The surface in play is a helical face of ATP synthase subunit delta from Bacteroidota, where a greasy patch sits beside a cluster of arginines. The chain shown may be only one domain of the protein. The binder is a nanobody, numbered here straight along its chain. All structures and binding effects below come from modeling, and none has been tested at the bench.

Target sequence: MNEGLIASRYAGALLQYAIEHHADTDLYHMMKQVADCYLNVPDLGRTFGNWTLDTEKRKALFLDLFPGYNPQSLDVLSNFLDLLIRQRRENAMHSVSLQYADKYRDRHGIIYGVFTTTLPPDDGLLEKIRNLLNPGNPEKVELEWKEDPDLIGGFTLTLGMNEWDASLRTRLREVGKSYGLKEFY
Starting nanobody: QVQLQESGGGLVQAGGSLRLSCAASGTTLRDGAMGWYRQAPGKEREFVAAIFGKVFKFYADSVKGRFTISRDNAKNTVYLQMNSLKPEDTAVYYCAVGDDFVDDEDYVKYWGQGTQVTVSS

Predicted complex (target, then binder):
């Protein structure tokens, strides 16, 4: 087994190492950006896994994204990239970035969701959704907005959780209606 | 074929120190993960420490601050420096080697024969 399980173990190792070096929050932001780069740069994985390229050039694919970060946090990322290259597990990096973010959010009680609409949502709508998802701690809800022009008069919400509470879904639908939106599945 | 040879065990008084070594032979293991487990009489074998790559070190809570794992890649050898030893550290200590990880027994590919550590009161 399989790339997902191996990546989960590497992500856990990275999180523990980052915590010990007080860099886990910086690495969270870095790993979210890395995951985004995999979506926007189709050849990133092939280039990182290309053993004929110089090791420092391959590490620079990621390190050069973060010039403003604390040197200690950059060292954590650099050492982790060395680990993956040494172990010949470069192909796990995308999954590691995603699973690191999930593990970090689980540890910190952060709920992550993608809210998709035709137009940018009202700040009041977003705050109501945050309060529904994490009552008492709405600041621990991270909502990313995505545009979908085909959702005429509607919205979707995708959560990083494996399970939907039916009561929550009903309340979310009613909040959406108060802003003129239909919930789509 | 990989062969693991532990050494450095023995009898020591509480508060004392020992250094365990495990030399790997038969193939190059510098890219693999190395670690230590221990088994006291009548108990299940338990994880002690692991090292992945150069800097990724992990310890069981019971030994944090007292034990230090290190490796010498040129010699294919992993070390366990055990300080401030307690009678509950008495066990057979096993070297463990795997491809990526050894902090879970399911990922250990090769086990050593074990070396006895006895800590007297």
């Amino acid at each position: 087994m399989n790339e997902g399980l191996i990546a989960s173990r590497y992500a856990g190792a990275l999180l523990q190492y980052a915590i010990e070096h007080h860099a886990d929050t910086d690495l969270y932001h870095m790993m979210k950006q890395v995951a985004d780069c995999y979506l926007n740069v189709p050849d990133l994985g092939r280039t990182f896994g290309n053993w004929t390229l110089d090791t420092e050039k391959r590490k620079a694919l990621f390190l050069d994204l973060f010039p403003g970060y604390n040197p200690q946090s950059l060292d954590v990322l650099s050492n982790f990239l060395d680990l993956l290259i040494r172990q010949r597990r470069e192909n796990a990096m995308h999954s590691v970035s995603l699973q690191y973010a999930d593990k970090y959010r689980d540890r910190h009680g952060i709920i992550y969701g993608v809210f998709t609409t035709t137009l940018p949502p009202d700040d009041g709508l977003l705050e109501k959704i945050r309060n529904l998802l994490n009552p008492g701690n709405p600041e621990k809800v991270e909502l990313e907005w995505k545009e979908d022009p085909d959702l005429i008069g509607g919205f979707t919400l995708t959560l990083g959780m494996n399970e939907w509470d039916a009561s929550l879904r009903t309340r979310l639908r009613e909040v959406g209606k108060s802003y003129g939106l239909k919930e789509f599945y | 074929q990989v062969q693991l040879q532990e050494s450095g065990g023995g009898l020591v008084q509480a508060g004392g120190s020992l250094r365990l070594s495990c030399a790997a032979s038969g193939t190059t293991l510098r890219d693999g993960a190395m670690g230590w487990y221990r088994q006291a009489p009548g108990k299940e074998r338990e994880f002690v420490a692991a090292i992945f790559g150069k800097v990724f070190k992990f310890y069981a809570d019971s030994v944090k601050g007292r034990f230090t794992i290190s490796r010498d890649n040129a010699k294919n050898t992993v070390y366990l420096q055990m300080n401030s030893l307690k009678p509950e550290d008495t066990a057979v200590y096993y070297c463990a080697v795997g491809d990526d990880f050894v902090d879970d027994e399911d990922y250990v590919k090769y086990w050593g024969q074990g070396t006895q550590v006895t800590v007297s009161s």

In the starting model, the second binding loop (CDR2) lays F52, V55, F56 and F58 over the target's A13, Q16, Y17, N79, F80 and L83. The third loop (CDR3) brings acids to the arginines: D100 pairs with the target's R89, while D103 and D104 pair with its R9. In the first loop (CDR1), R30 sits uncomfortably close to R86, a like charge. Each round changes the best design so far, which I call the parent.

In our computational screen, K to A at position 54 together with F to W at position 101 is predicted to strengthen binding, and the pair becomes the new parent. K54 in CDR2 touches nothing on the target before or after. In CDR3, F101 leans on the target's R9 and Y10, whereas W101 only grazes Y10 and Q87. The whole pose shifts: K57 gains a salt bridge with the target's E20, and F47 and F58 reach R9, while D100 loses its links to Y10 and R89. The gain probably comes from the new pose, and the two mutations can't be separated.

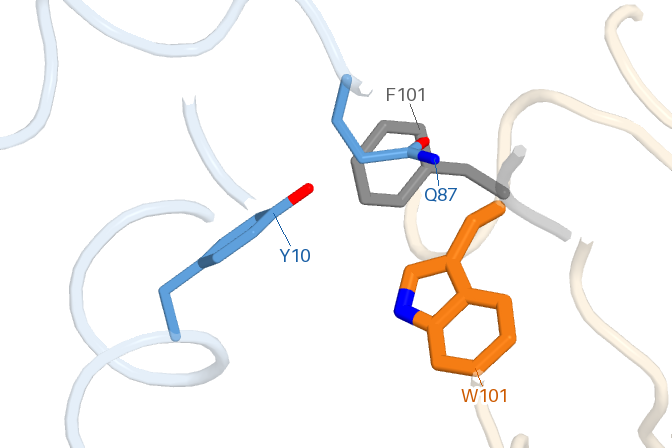
F101W with the old binder laid onto the new pose, near target residues Y10 and Q87; the old side chain is gray, the new one orange and the target's residues blue. Only one of the repeated predictions is pictured each time, with dashes for its possible hydrogen bonds; a bond that most other predictions lack is treated as absent in the text.

With the parent as the baseline, F to I at position 56 is predicted to lower affinity for the target, so the parent stays. F56, in the middle of CDR2, nestles among the target's A13, Y17, N79, F80 and L83. With isoleucine the model doesn't settle on a placement we can trust, so there are no new contacts to read. A likely reason is that isoleucine is smaller and has no aromatic ring to fill this pocket of mostly greasy residues.

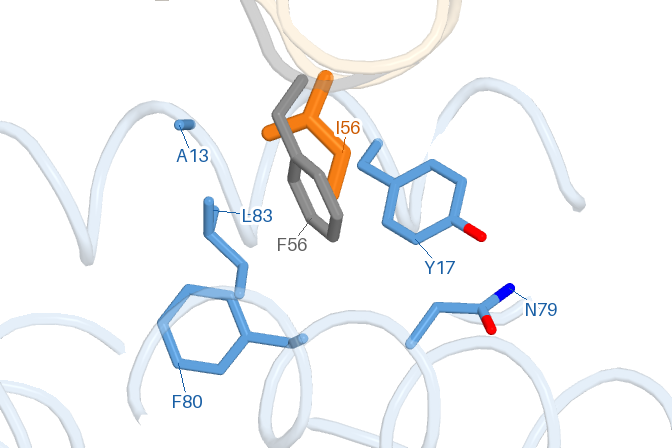
F56I beside target residues A13, Y17, N79, F80 and L83.

Following F to H at position 56 and F to V at position 58, predicted binding to the target is strongly reduced, and the parent is kept. F58 is also in CDR2, resting on the target's R9, Y10, A13 and L83. Again the model gives no dependable pose. Histidine is more polar than phenylalanine and valine is smaller, so both probably cover the greasy surface less well, though the round can't say which does more harm.

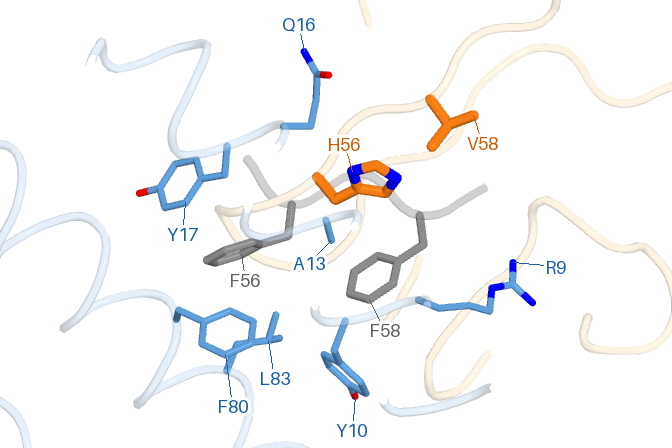
F56H and F58V, with target residues including A13, Y17, F80 and L83.

Here's what F to M at position 52 does to this binder: it is predicted to raise affinity, and M52 goes into the parent. F52 sits in CDR2 against the target's L83, R86 and Q87. M52 keeps L83 and Q87 but gives up R86. The contacts alone don't explain the gain; they do suggest that an aromatic ring isn't required here.

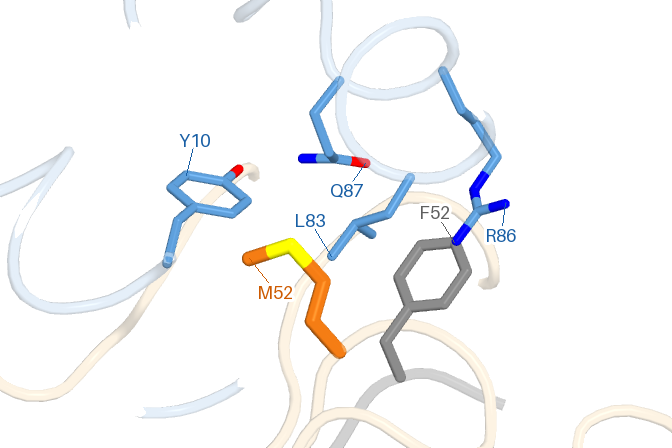
F52M, with target residues Y10, L83, R86 and Q87.

Swapped into the parent, the combined change of V to L at position 55, F to M at 56, F to E at 58 and W to M at 101 is predicted to impair binding to the target badly, and it is dropped. Before it, V55 touches the target's Y17, F56 fills its usual pocket, F58 lies on R9 and W101 brushes Y10. Afterward no reliable pose remains. Two aromatic rings in CDR2 disappear at once, which may be much of the trouble, but four mutations together can't be untangled.

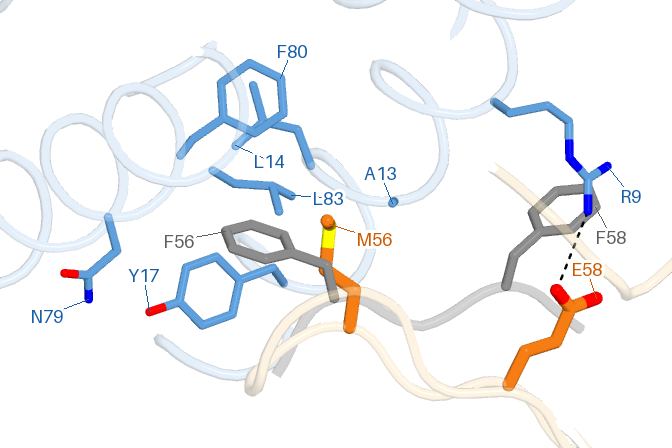
F56M and F58E, with target residues including R9, Y17, F80 and L83.

In our computational screen, D to Y at position 100 is predicted to weaken binding severely, so the parent stands. D100 in CDR3 holds a salt bridge with the target's R89 and a hydrogen bond to its Y10. Y100 has neither, and instead lies on Q87 with a backbone hydrogen bond there. W101 picks up I6 and D104 pairs with R9, but M52 loses Q87 and F58 loses R9. Since this mutation stands alone, the lost negative charge opposite R89 is the natural suspect.

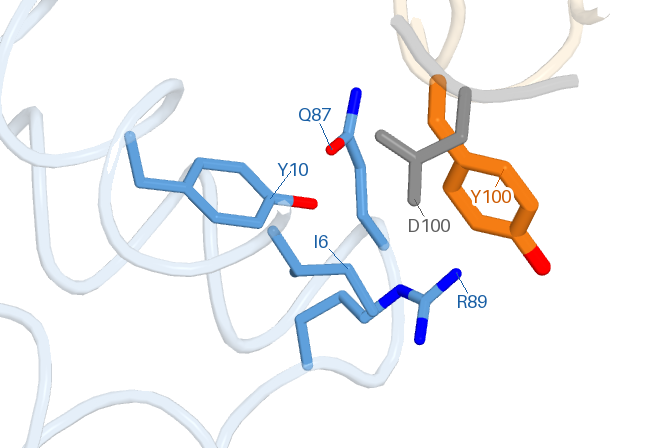
D100Y near target residues I6, Y10, Q87 and R89.

With the parent as the baseline, D to E at position 103 plus Y to W at position 107 is predicted to lower affinity for the target sharply, and neither is kept. D103 in CDR3 pairs with the target's R9 and also touches M1. E103 carries the same charge yet holds no lasting contact. Position 107 meets nothing on the target with either residue. Glutamate's extra length may not suit this spot, though the tryptophan could share the blame.

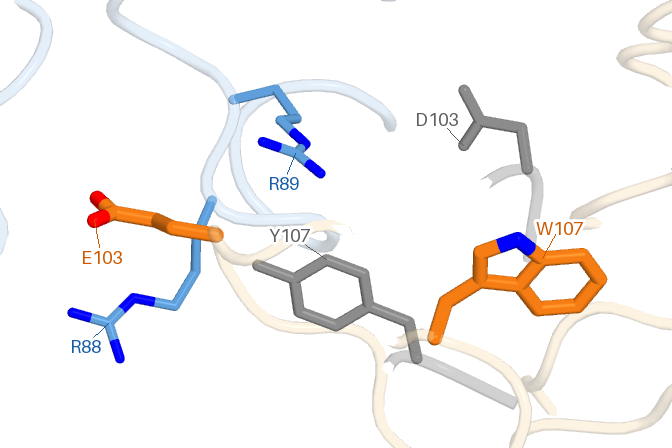
D103E and Y107W with the old binder laid onto the new pose, near target residues R88 and R89.

Following D to E at position 104, predicted binding to the target is essentially unaltered, and the parent remains D104. That aspartate, further along CDR3, only grazes the target's M1. E104 rests on M1 and forms a salt bridge with R89, and F58 gains L83, while M52 loses Q87. The added charge pairing looks attractive on paper, but it yields no clear predicted benefit, and the contacts don't say why.

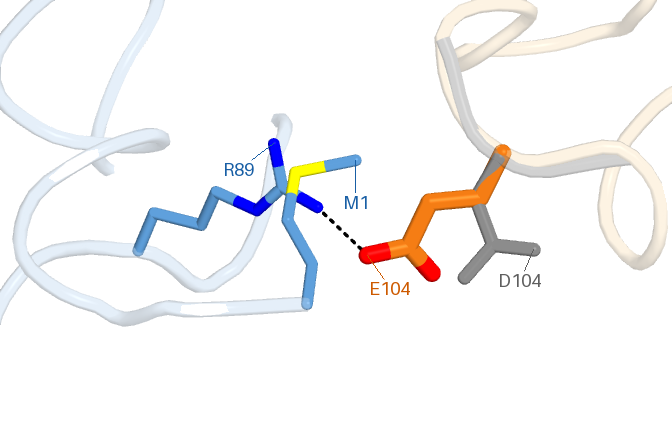
D104E with the old binder laid onto the new pose, near target residues M1 and R89.

Here's what G to F at position 53 and V to I at position 102 do to this binder: they are predicted to raise affinity, and both enter the parent. G53 in CDR2 barely meets the target's R86, whereas F53 covers D82, L83 and R86. In CDR3, V102 has no contact to speak of, while I102 reaches R9 and Y10 and makes a backbone hydrogen bond to R9. D100 also gains contact with Y10. Both new side chains are larger and greasier, which plausibly buries more surface, but their shares aren't separated.

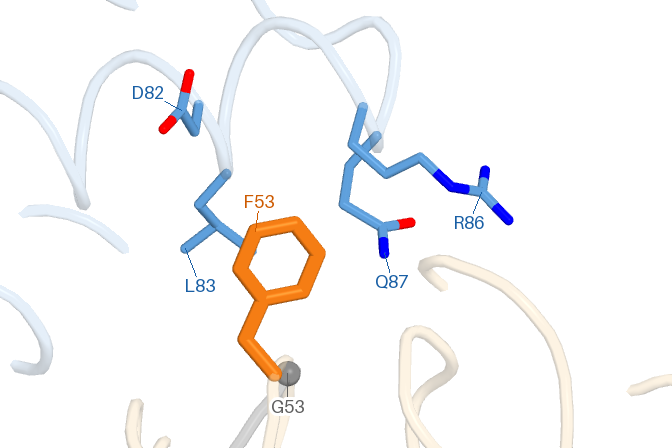
G53F, with target residues D82, L83, R86 and Q87.

Swapped into the parent, the D to Q change at position 31 with D to Y at position 100 is predicted to impair binding to the target heavily, and the parent is unchanged. D31 in CDR1 lies on the target's R86 and makes a backbone hydrogen bond to Q87; D100 again pairs with R89. The variant has no trustworthy pose. Both mutations remove negative charge near arginines. The tyrosine already fails alone in an earlier parent, so what the glutamine adds is unknown.

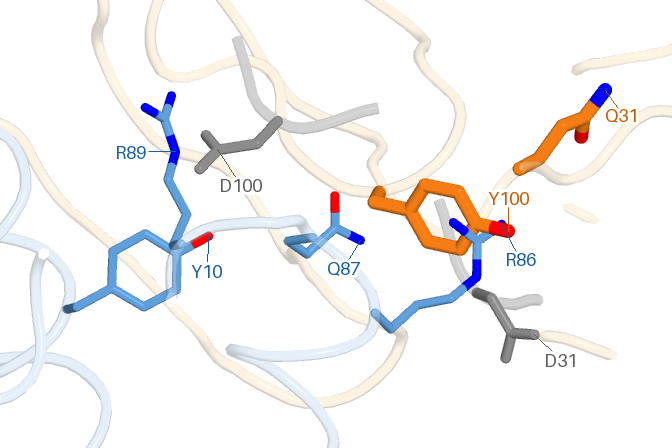
D100Y and D31Q laid onto the earlier design's pose, with target residues Y10, R86, Q87 and R89.

In our computational screen, F to Y at position 53 with Y to N at position 107 is predicted to weaken binding greatly, and F53 and Y107 stay. Y53 still covers the target's L83 and R86 but loses D82. Position 107 touches nothing either way. Elsewhere F47 lets go of R9 and K57 of Q16, while W101 gains R9 and Y10, and the backbone bond to Q87 passes from D31 to D99. These modest exchanges don't account for so large a drop.

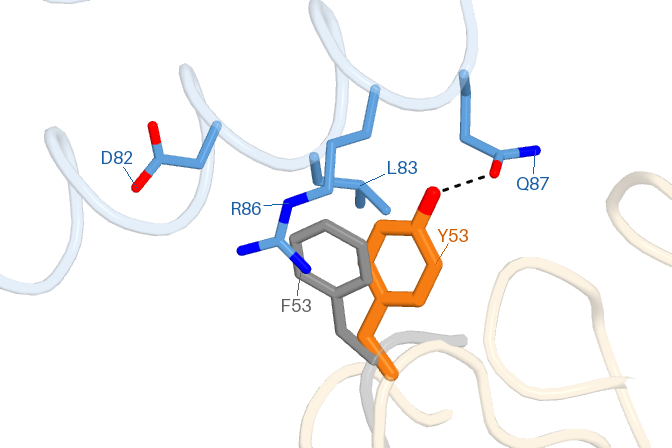
F53Y near target residues D82, L83, R86 and Q87.

With the parent as the baseline, D to S at position 106 is predicted to keep affinity for the target about where it was, and it isn't carried forward. D106 belongs to CDR3 but points at nothing on the target, and neither does S106. With no contact to gain or lose, a flat result is unsurprising.

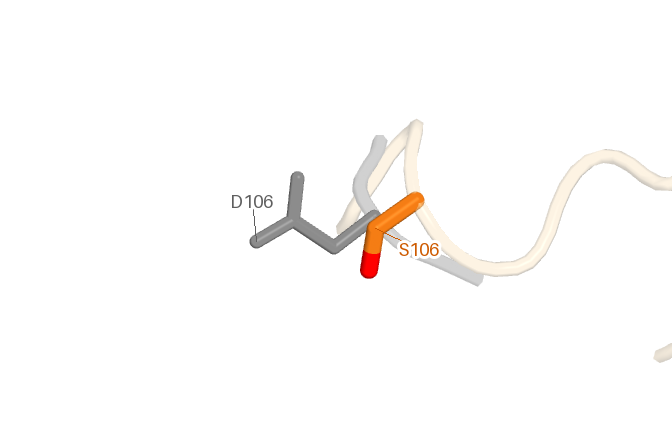
D106S, with no target residue close enough to be drawn.

Following M to L at position 52, F to Y at 56, Y to R at 59 and D to T at 103, predicted binding to the target is drastically reduced, and all four are discarded. M52 covers the target's L83 and Q87, F56 its greasy pocket, and Y59 just brushes R9 and Q16. D103 now pairs with R89 and touches I6. No dependable pose survives. Threonine can't supply the negative charge that R89 meets in the parent, which may contribute, but the blame can't be divided.

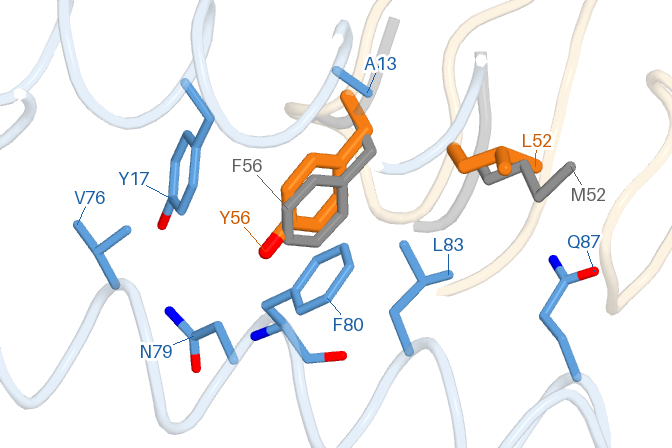
F56Y and M52L, with target residues including Y17, F80, L83 and Q87.

Here's what A to M at position 33, M to V at 34, M to A at 52 and V to G at 55 do to this binder: together they are predicted to raise affinity, and they form the new parent. M33 in CDR1 now reaches the target's Q87, while position 34 stays out of contact. A52 and G55 only skim L83 and Y17. Around them, F53 gains N79, and A54 touches N79 and makes a backbone hydrogen bond to Y17. D31 loses its backbone bond to Q87, and D100 loses contacts with Y10 and Q87. Trimming 52 and 55 may give their neighbors room, but no single mutation earns the credit.

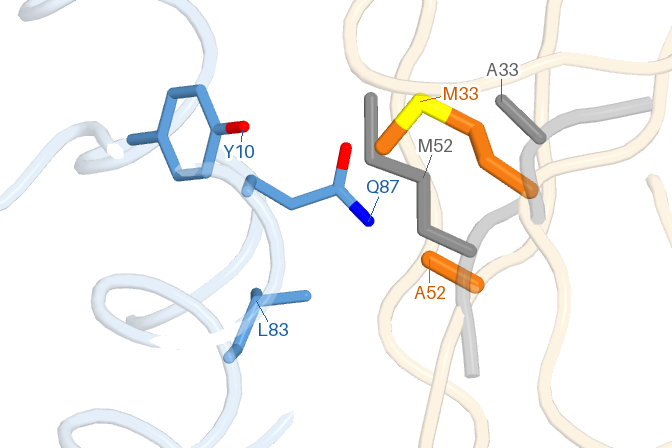
M52A and A33M, with target residues Y10, L83 and Q87.

Swapped into the parent, the A to Y change at position 52 with D to M at position 103 is predicted to impair binding to the target severely, and the parent holds. Y52 covers the target's L83 and R86, and M103 lies on L5, I6 and R9. F56 gains A13, but F53 loses N79 and I102 loses R9. Methionine also gives up the salt bridge to R89, a likely cost that the added greasy contact doesn't appear to repay. The tyrosine's part is unresolved.

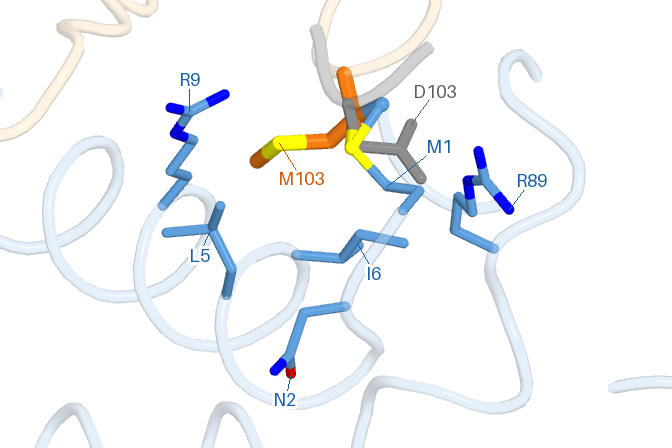
D103M, with target residues including L5, I6, R9 and R89.

In our computational screen, F to W at position 53 with K to T at position 57 is predicted to leave binding about unchanged, and the parent is retained. W53 keeps the target's N79, D82, L83 and R86. T57 loses the salt bridge to E20 and only skims A13 and Q16. M33 also loses Q87, and A54 its backbone bond to Y17. Tryptophan is likewise large and aromatic, which may be why it serves here; why the other losses cost so little isn't clear.

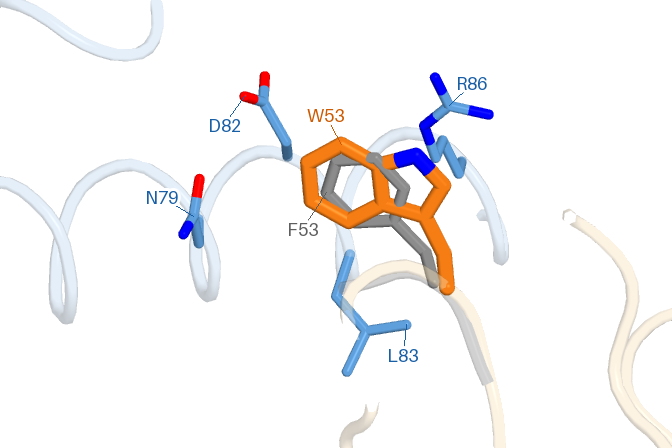
F53W, with target residues N79, D82, L83 and R86.

The overall best is therefore the parent set by the four mutations at 33, 34, 52 and 55, predicted to bind far better than the starting design.

Final nanobody: QVQLQESGGGLVQAGGSLRLSCAASGTTLRDGMVGWYRQAPGKEREFVAAIAFAGFKFYADSVKGRFTISRDNAKNTVYLQMNSLKPEDTAVYYCAVGDDWIDDEDYVKYWGQGTQVTVSS

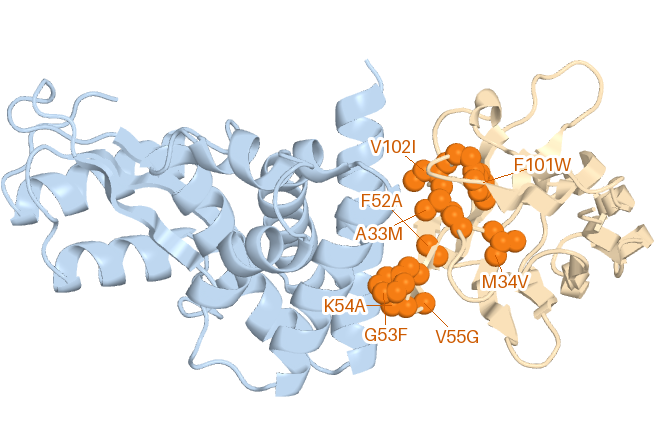
The whole final complex, target pale blue and binder pale orange, with side chains that differ from the start as orange spheres.

What does this target want from a binder? The predictions favor a greasy CDR2 and a precisely acidic CDR3. Position 56 wants phenylalanine against the target's Y17, N79, F80 and L83: isoleucine loses on its own, and histidine, methionine and tyrosine all sit in losing groups. Phenylalanine also looks best kept at 58, though valine and glutamate were only tried in company. At 53, phenylalanine or tryptophan seems to suit the surface around L83 and R86; tyrosine is doubtful. Position 52 seems to prefer something slimmer than an aromatic ring: methionine gains alone, and alanine belongs to a winning group.

In CDR3, D100 deserves the most protection, because losing its charge opposite R89 is costly even as a single mutation. Aspartate is also the safest choice at 103, facing R9 or R89, since glutamate, threonine and methionine all appear in losing groups. Isoleucine at 102 and methionine at 33 are promising, but neither is proven alone. Positions 104 and 106 tolerate the single changes tried and offer little to gain. Above all, avoid stripping acids that face the arginines, or putting small or polar side chains in the pocket that F56 fills.